# Reading a nanobody interface, side chain by side chain

An arginine, long and positively charged, lies amid the strands and loops that form this binding site. The target is a bacterial gamma-butyrobetaine hydroxylase-like N-terminal domain-containing protein, possibly a single domain of it, and the binder is a 116-residue nanobody. All structures and binding effects described here are computed predictions, not experimental measurements.

Target sequence: MGMSEEPKKKMEESEMTPSDVKQVDESTLGITWPDGHESVYPVKLLREKCPCAHCIDEWTGEKKIKPGMIPDTIRPLKIKAVGLYALQFDWNDGHSTGLYPYELLRRLCQCGECKTQNAA

Starting nanobody: QVQLQESGGGLVQPGGSLRLSCAASGDISIIDAMGWYRQSPGKQRELVATILKSGKTDHVYSVKGRFTISRENAKNAWYLQMNSLKPEDTGVYYCHAGLRGFTESWGQGTQVTVSS

Computed backbone of the complex, before any changes:
Amino acid sequence: MGMSEEPKKKMEESEMTPSDVKQVDESTLGITWPDGHESVYPVKLLREKCPCAHCIDEWTGEKKIKPGMIPDTIRPLKIKAVGLYALQFDWNDGHSTGLYPYELLRRLCQCGECKTQNAA
Amino acid sequence: QVQLQESGGGLVQPGGSLRLSCAASGDISIIDAMGWYRQSPGKQRELVATILKSGKTDHVYSVKGRFTISRENAKNAWYLQMNSLKPEDTGVYYCHAGLRGFTESWGQGTQVTVSS
């Protein structure tokens, strides 16, 4: 019934450029994808999932951020599009090296359907 | 469309106290969070404390137990109470507003100098 029923695993990064990126509430980011799907993210989750080398060990892939390290007061100061493929976040904790490809952001969608598909 | 004005800086001896104030004007309704930042000589600007619209606060490790961020809604004012000041706390302190849409506004800064 929706615009597309296919799995999203094969979408190219350039085809994943959001049609909208907005603040949903004081601590929540929303993304509307080209297929019309809408994702909602607590900003704390995004900070905890930062993919940069300061947050993830490049050799082991192990996260350097533990669940308790990021305060509930974390919030983006600024969000910028980078090319057609990513968002860059400047955080209020001074962290500004987080580059989030849209493919990563799509995988992080918290809705039940996306969690089921991404786990498969 | 939010303007911020800091006050309360000055020269103080180690162990002393200061209270910084930040008065906001303009469209107060779009302020989602307030913070204090500081820039010490030769260093990058760093966060000191944050208060959300909900009233939740956090302070960086180096100031926990010594500094307290607070808000007075009736005056559209935010404060940083700074106790047990150390020379390392010397710097320009900036009030910062996190605004709706993940945008921001900054004050012009107030100098705090801790020296004997």
């Amino acid at each position: 019934m929706g615009m597309s029923e296919e799995p999203k695993k094969k979408m190219e990064e350039s085809e994943m450029t959001p049609s909208d990126v907005k603040q949903v509430d004081e601590s929540t980011l929303g993304i509307t994808w080209p297929d019309g799907h809408e994702s909602v993210y607590p900003v704390k989750l995004l900070r905890e999932k930062c993919p940069c080398a300061h947050c993830i060990d490049e050799w082991t892939g192990e996260k350097k951020i533990k669940p308790g390290m990021i305060p509930d007061t974390i919030r983006p100061l600024k969000i910028k599009a980078v090319g057609l493929y990513a968002l860059q976040f400047d955080w209020n904790d001074g962290h500004s090296t987080g580059l989030y490809p849209y493919e990563l952001l799509r995988r992080l969608c918290q809705c039940g359907e996306c969690k089921t598909q991404n786990a498969a | 469309q939010v303007q911020l004005q800091e006050s309360g800086g000055g020269l103080v001896q180690p162990g002393g106290s200061l209270r910084l104030s930040c008065a906001a004007s303009g469209d107060i309704s779009i302020i989602d969070a307030m913070g204090w930042y500081r820039q010490s000589p030769g260093k990058q600007r760093e966060l000191v404390a944050t208060i959300l619209k909900s009233g939740k606060t956090d302070h960086v490790y180096s100031v926990k137990g010594r500094f307290t961020i607070s808000r007075e809604n009736a005056k559209n004012a935010w404060y940083l109470q700074m106790n047990s000041l150390k020379p390392e706390d010397t710097g320009v302190y900036y009030c910062h507003a996190g605004l709706r849409g993940f945008t921001e506004s900054w004050g012009q800064g107030t100098q705090v100098t801790v020296s004997s």

Numbering runs sequentially along each chain, without an antibody scheme. The target's arginine, Arg75, initially forms a salt bridge with binder Asp32 in CDR1. The binder's CDR2 lies against target Asp72 and Thr73, while Phe102 in CDR3 meets target Gln23, Leu29, Val43, Arg75, Pro76 and Ile79.

Substitutions are always in the binder. Each mutant is built from and compared with the working design, the best so far, which begins as the starting nanobody.

## The CDR2 and CDR3 loops

Problem: What does Arg100→Ser/Gly101→Glu do in CDR3?

Solution: Predicted binding is reduced. Gly101 has a backbone hydrogen bond to target Gln23, which Arg100 only brushes. The mutant cannot be placed reliably on the target, so its contacts are unknown. The shift toward negative charge may suit this loop poorly.

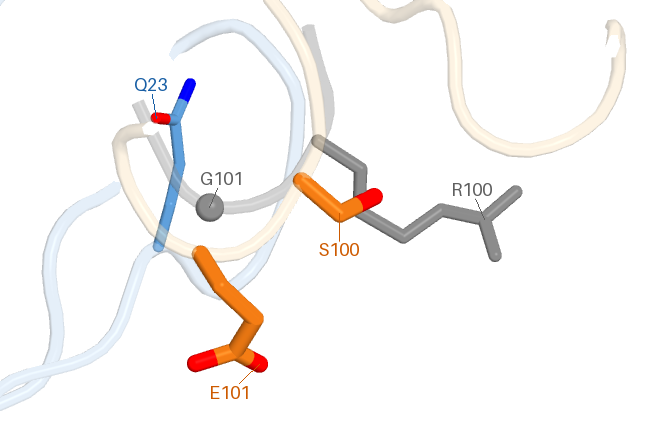
Gly101→Glu/Arg100→Ser near target Gln23, with old side chains gray, new ones orange and target residues blue. These views use one predicted model apiece and draw its polar contacts as dashes; the text follows the consensus of the predictions, so the two can differ.

Problem: How does Lys56→Arg/Gly98→Ser fare?

Solution: The calculation disfavors it. Lys56 in CDR2 rests against target Asp72 and Thr73 and forms a salt bridge with the aspartate, while Gly98 in CDR3 grazes Arg75. No dependable complex emerges, although arginine keeps the charge. Its broader tip or the added serine side chain may not fit.

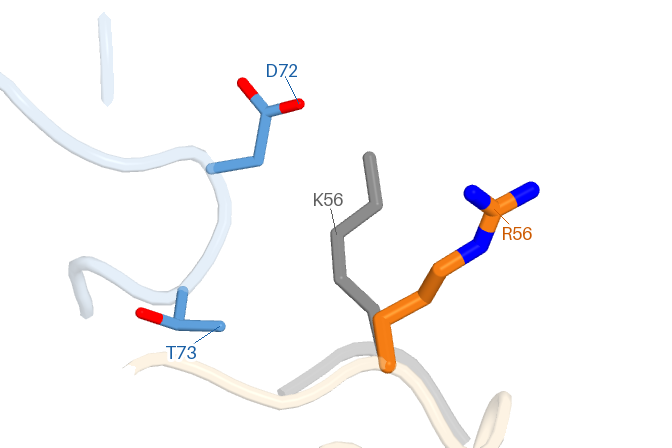
Lys56→Arg overlaid on the earlier pose, beside target Asp72 and Thr73.

Problem: What follows from Leu52→Phe/Ser54→Asp in CDR2?

Solution: There is a predicted loss. Leu52 leans on target Thr73, and Ser54 lies at the edge of Glu26. The mutant's placement is uncertain, but the ring could crowd the threonine and aspartate could repel the glutamate.

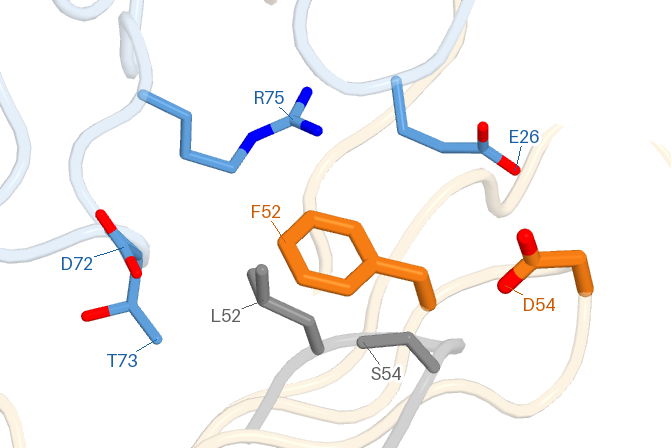
Leu52→Phe/Ser54→Asp with target Glu26, Asp72, Thr73 and Arg75.

Problem: What is the effect of Lys53→Leu/Phe102→Ile?

Solution: It is predicted to impair binding. Lys53 in CDR2 hardly reaches target Glu26, whereas Phe102 covers a broad, partly hydrophobic patch and hydrogen-bonds to Gln23 through its backbone. The complex becomes ill defined, plausibly because isoleucine cannot fill the space of a flat ring.

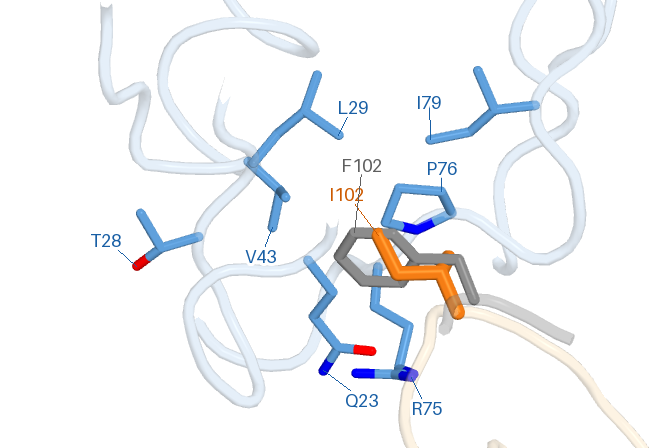
Phe102→Ile overlaid on the earlier pose, among target Gln23, Leu29, Val43, Arg75, Pro76 and Ile79.

Problem: How does CDR2 respond to Leu52→Glu/Asp58→Thr?

Solution: The pair is predicted to be deleterious. Both original residues sit against target Thr73, and the mutant finds no clear position. Glutamate replaces a hydrophobic contact with a charge near an acidic part of the target, though the loss of Asp58 may also matter.

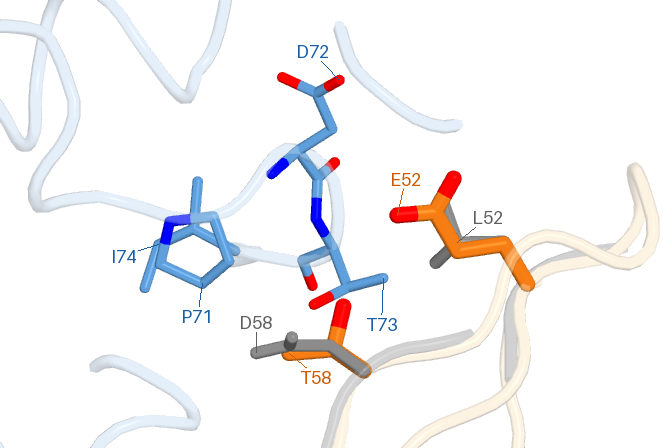
Leu52→Glu/Asp58→Thr overlaid on the earlier pose, along target Pro71, Asp72, Thr73 and Ile74.

Problem: What does Thr57→Ala/Gly101→Thr do across the two loops?

Solution: Predicted binding is improved, and this mutant becomes the working design. Position 57 still only skims target Thr73, and Thr101 makes no lasting contact, giving up glycine's bond to Gln23. Elsewhere, binder Leu52 gains target Glu26, and binder Phe102 gains Val21 and Lys22.

Three further polar links disappear: binder Asp32 to target Gln23, binder Lys56's salt bridge to Asp72, and binder Leu99's backbone bond to Arg75. The gain may come from a reseating of the loops, perhaps because threonine restricts a backbone that glycine leaves flexible, but neither substitution is tested alone.

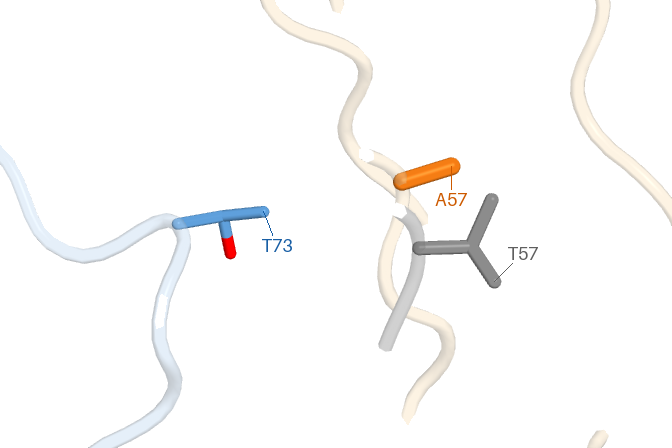
Thr57→Ala beside target Thr73.

Problem: What happens with Lys53→Tyr/Glu104→Val?

Solution: A large loss is predicted. Glu104 in CDR3 lies against target Leu77 and Lys78 and forms a salt bridge with the lysine, while Lys53 remains marginal to Glu26. The mutant has no trustworthy binding mode. Valine cannot pair with a charge, which is a likely contributor.

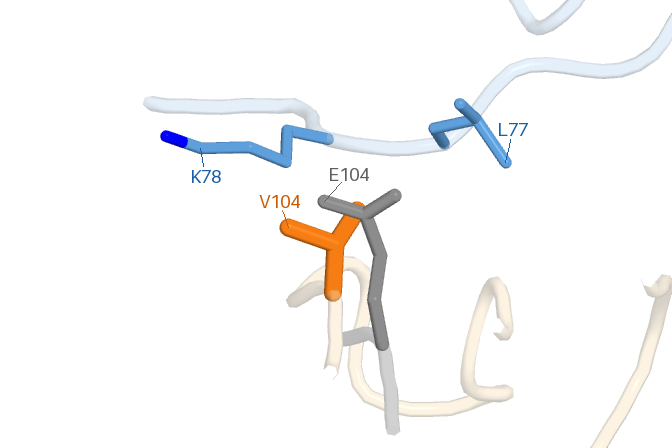
Glu104→Val beside target Leu77 and Lys78.

Problem: How does Thr50→Pro/Ala57→Leu affect CDR2?

Solution: The calculation strongly disfavors it. Thr50 presses on target Thr73, which Ala57 scarcely meets, and the mutant's arrangement is unresolved. Proline lacks a backbone hydrogen-bond donor and may distort the base of the loop.

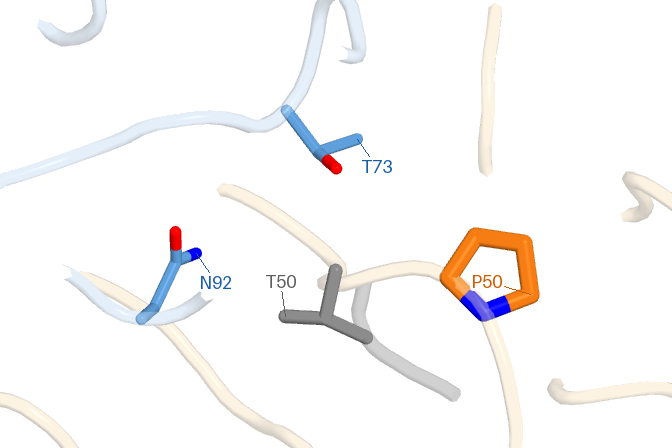
Thr50→Pro overlaid on the earlier pose, near target Thr73 and Asn92.

Problem: What comes of His96→Met/Phe102→Asp in CDR3?

Solution: Predicted binding is greatly reduced. His96 brushes target Leu77, while Phe102 now contacts Val21, Lys22, Gln23, Leu29, Pro76, Lys78 and Ile79. No reliable complex remains. A short, charged aspartate probably leaves the hydrophobic groups uncovered and is costly to bury.

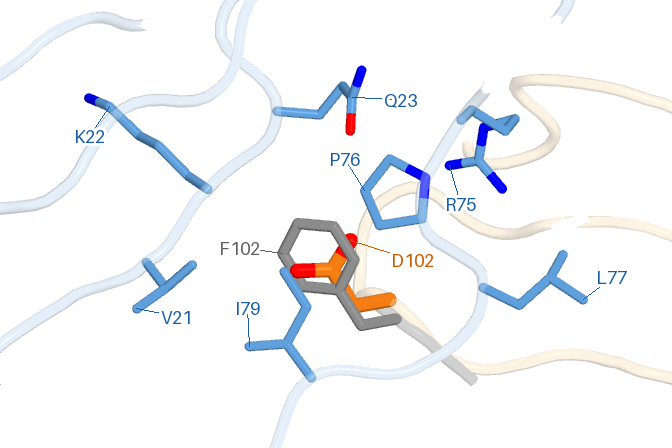
Phe102→Asp overlaid on the earlier pose, with target Val21, Lys22, Gln23, Pro76 and Ile79.

Problem: How does Lys56→Gln/Asp58→Tyr change the picture?

Solution: It is predicted to impair binding severely. Lys56 rests on target Asp72 and Thr73, and Asp58 on Thr73. With both replaced, the model cannot settle the binder's position. Glutamine removes a positive charge near Asp72, and tyrosine may be too bulky for this edge.

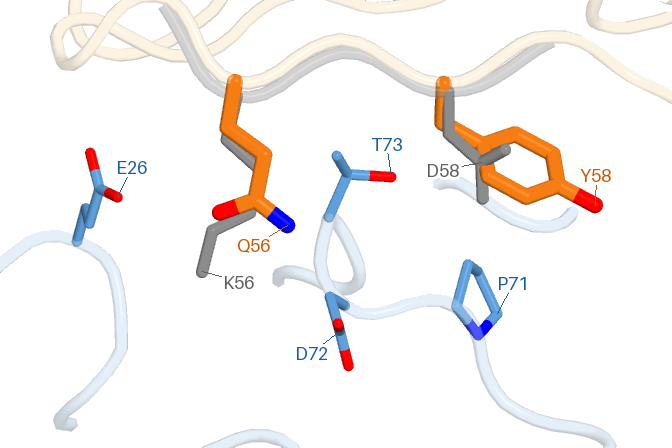
Asp58→Tyr/Lys56→Gln overlaid on the earlier pose, with target Glu26, Pro71, Asp72 and Thr73.

## Around target Arg75 and the neighboring strands

Problem: What does Ala33→Leu/Ala57→Thr do?

Solution: The calculation favors it, so it becomes the working design, retaining Thr101 and restoring the original Thr57. In CDR1, Ala33 only grazes target Arg75, but Leu33 lies against both Arg75 and Leu77. Binder Asp32 also settles against Arg75.

Arginine's hydrocarbon stem is a suitable partner for an aliphatic side chain. Since position 57 stays peripheral to target Thr73, leucine is the likelier source of the gain.

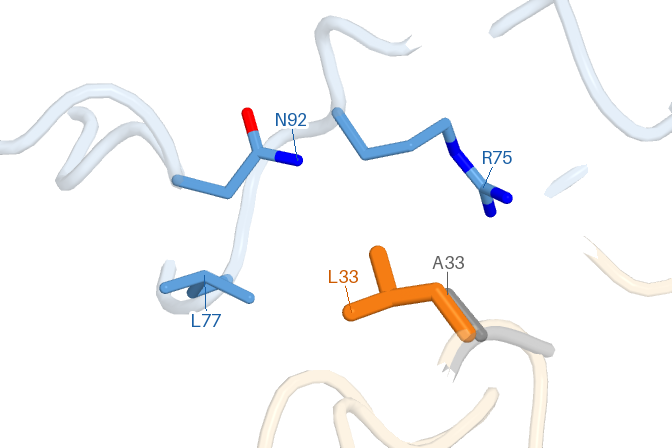
Ala33→Leu with target Arg75, Leu77 and Asn92.

Problem: What is the result of Asp58→Ile/Phe102→Tyr?

Solution: The predicted loss is large. Asp58 contacts target Thr73, and Phe102 meets Val21, Lys22, Gln23, Leu29 and Ile79. The mutant's position is indeterminate. Tyrosine keeps the ring but may push a hydroxyl into hydrophobic surroundings, although Ile58 could equally be responsible.

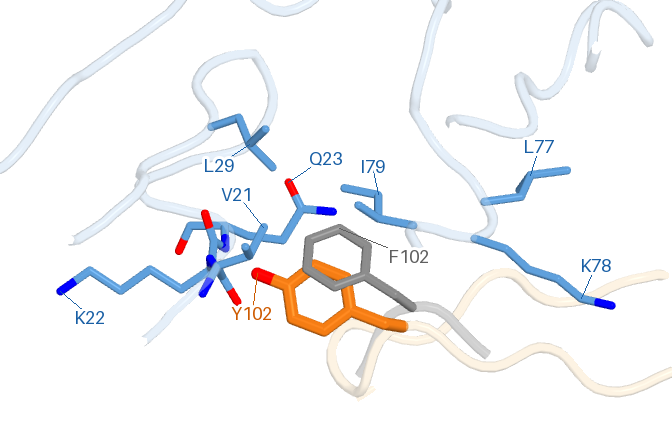
Phe102→Tyr overlaid on the earlier pose, with target Val21, Lys22, Gln23, Leu29 and Ile79.

Problem: How does Lys53→Arg/Arg100→Phe fare?

Solution: Predicted binding is essentially unchanged, and the working design stays. Arg53 skims target Glu26 as lysine does. Phe100 reaches target Gln23, where Arg100 has no steady partner, but binder Asp32 loses its close fit against Arg75. These small changes may cancel.

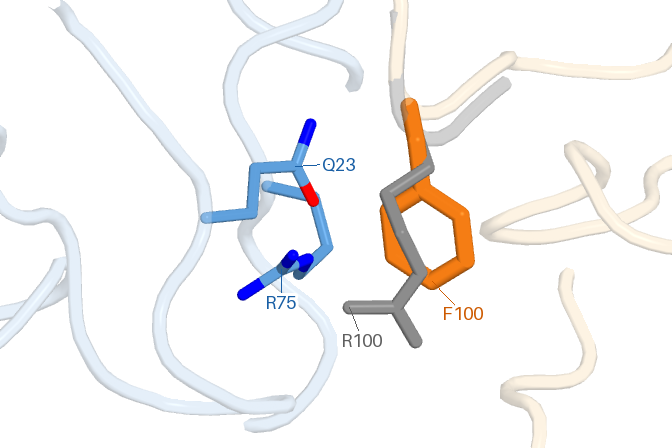
Arg100→Phe near target Gln23 and Arg75.

## The CDR2 face and target Glu26

Problem: What follows from Leu52→Gly/Ser54→Ile?

Solution: The pair is predicted to be highly deleterious. In the working design, Leu52 spans target Glu26 and Thr73, and Ser54 hydrogen-bonds to Glu26 through both backbone and side chain. The mutant lacks a credible placement, presumably because glycine leaves a gap and isoleucine offers no hydroxyl.

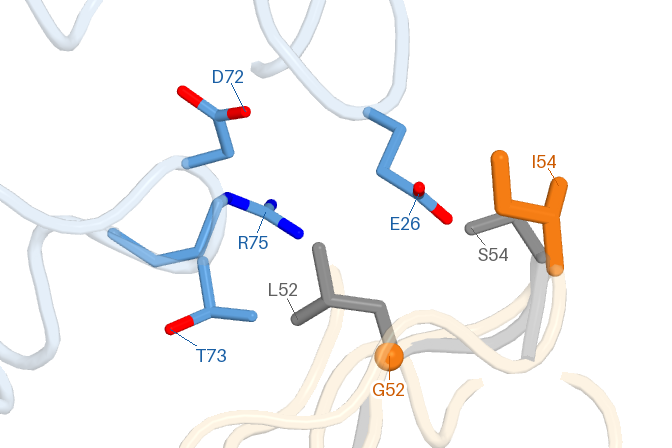
Leu52→Gly/Ser54→Ile overlaid on the earlier pose, with target Glu26, Asp72, Thr73 and Arg75.

Problem: What does Ser54→His/Asp58→Thr do?

Solution: Predicted binding falls sharply. The substitutions alter Ser54's hydrogen-bonding site at target Glu26 and Asp58's contact with Thr73, leaving the complex uncertain. Histidine can donate a hydrogen bond, but its ring may not reproduce serine's close geometry.

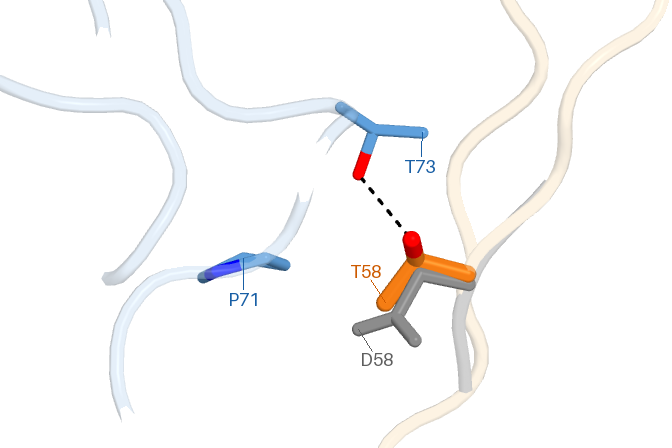
Asp58→Thr beside target Pro71 and Thr73.

Problem: How does Asp32→Glu/Asp58→Tyr compare?

Solution: It is strongly disfavored by the calculation. Asp32 lies against target Arg75 in a salt bridge, and Asp58 touches Thr73. No convincing binding mode survives. Glutamate keeps the charge but may overreach, and Tyr58 appears in an earlier predicted loss, so the cause remains open.

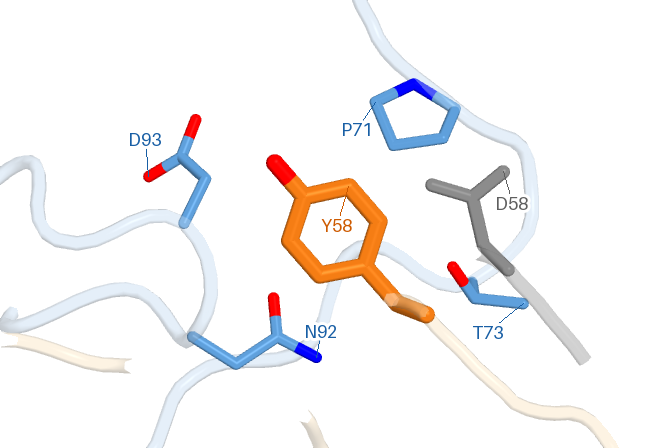
Asp58→Tyr with target Pro71, Thr73, Asn92 and Asp93.

## Binder contacts along target Arg75 to Lys78

Problem: What is the effect of Ile28→Thr/Leu33→Ile in CDR1?

Solution: There is a predicted gain, and both substitutions enter the working design. Position 28 has no stable target contact before or after. Ile33 keeps target Arg75 but gives up Leu77, and binder Asp32 lies less closely against Arg75. The contacts do not explain the improvement.

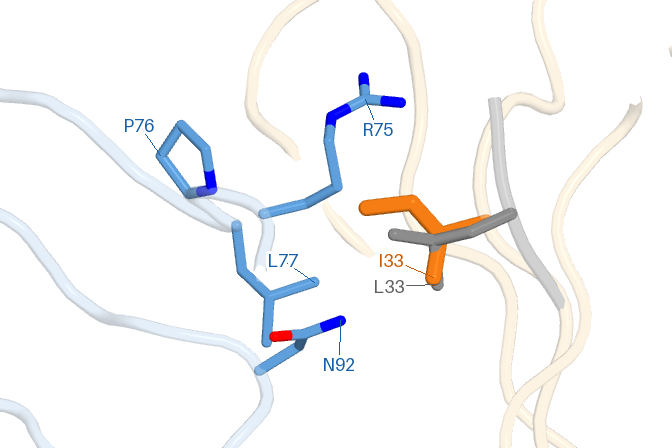
Leu33→Ile with target Arg75, Pro76, Leu77 and Asn92.

Problem: What happens with Lys53→Ala/Glu104→Lys?

Solution: Binding is predicted to be greatly impaired. Lys53 now has a backbone hydrogen bond to target Glu26, and Glu104 contacts Leu77 and pairs with Lys78. The mutant cannot be positioned with confidence. Alanine could in principle keep the backbone bond, so the charge reversal facing Lys78 is the likelier cause.

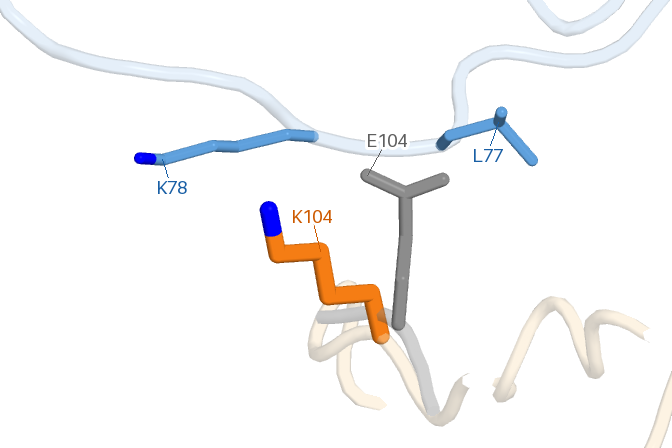
Glu104→Lys beside target Leu77 and Lys78.

Problem: How does Ser54→His/Glu104→Gln fare?

Solution: Predicted binding is much reduced. Ser54 hydrogen-bonds to target Glu26 and Glu104 forms its salt bridge with Lys78, whereas the mutant yields no dependable complex. Glutamine preserves shape without charge, and histidine may again fit poorly. Their effects cannot be separated.

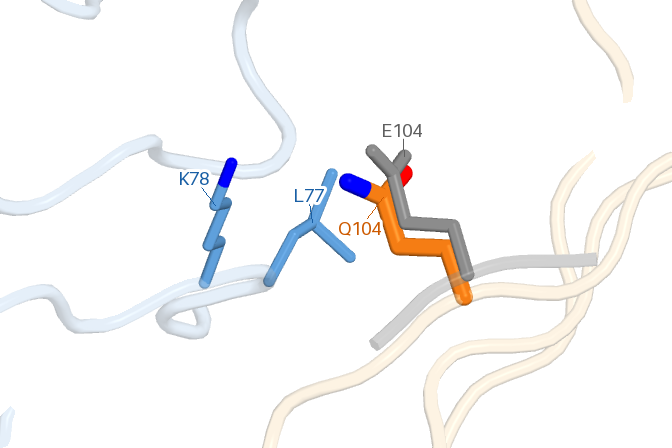
Glu104→Gln beside target Leu77 and Lys78.

## The interface as a whole

The best design differs from the start by Ile28→Thr/Ala33→Ile/Gly101→Thr. Its predicted binding is greatly improved, and its interface is modelled with confidence.

Final nanobody: QVQLQESGGGLVQPGGSLRLSCAASGDTSIIDIMGWYRQSPGKQRELVATILKSGKTDHVYSVKGRFTISRENAKNAWYLQMNSLKPEDTGVYYCHAGLRTFTESWGQGTQVTVSS

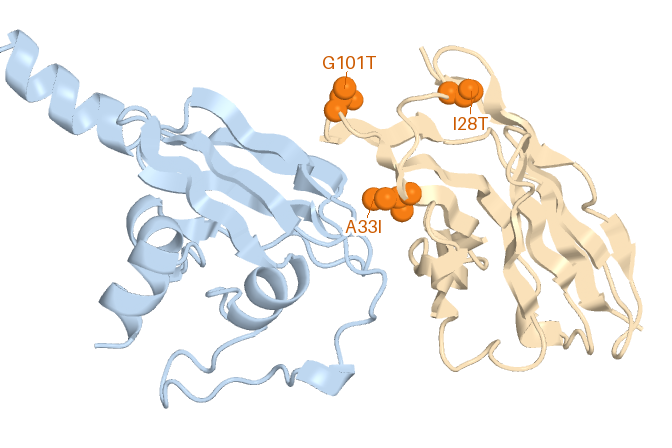
The final complex, with the target pale blue, the binder pale orange and side chains that differ from the start as orange spheres.

Because substitutions come in pairs, preferences at single positions are inferences. The predictions favor phenylalanine at binder position 102, against target Val21, Lys22, Leu29, Lys78 and Ile79, and glutamate at 104 to pair with Lys78, with binder His96 touching Leu77 nearby. For target Arg75, they favor Asp32 for the charge and a medium aliphatic side chain at 33 for the stem.

In CDR2, the predictions favor Ser54 and the backbone of residue 53 as hydrogen-bond partners for target Glu26, with Leu52 spanning Glu26, Thr73 and Arg75. Binder Thr50, Lys56 and Asp58 complete the fit along target Pro71 to Thr73. Binder Thr28 and Thr101 accompany gains without steady contacts of their own, and positions 57 and 100 appear to allow some variation.

The calculation disfavors every mutant that replaces Phe102, removes the negative charge at 104, enlarges Ser54, puts proline at 50, or alters Asp32, Leu52, Lys56 or Asp58. These are the changes to avoid, even when the replacement looks conservative.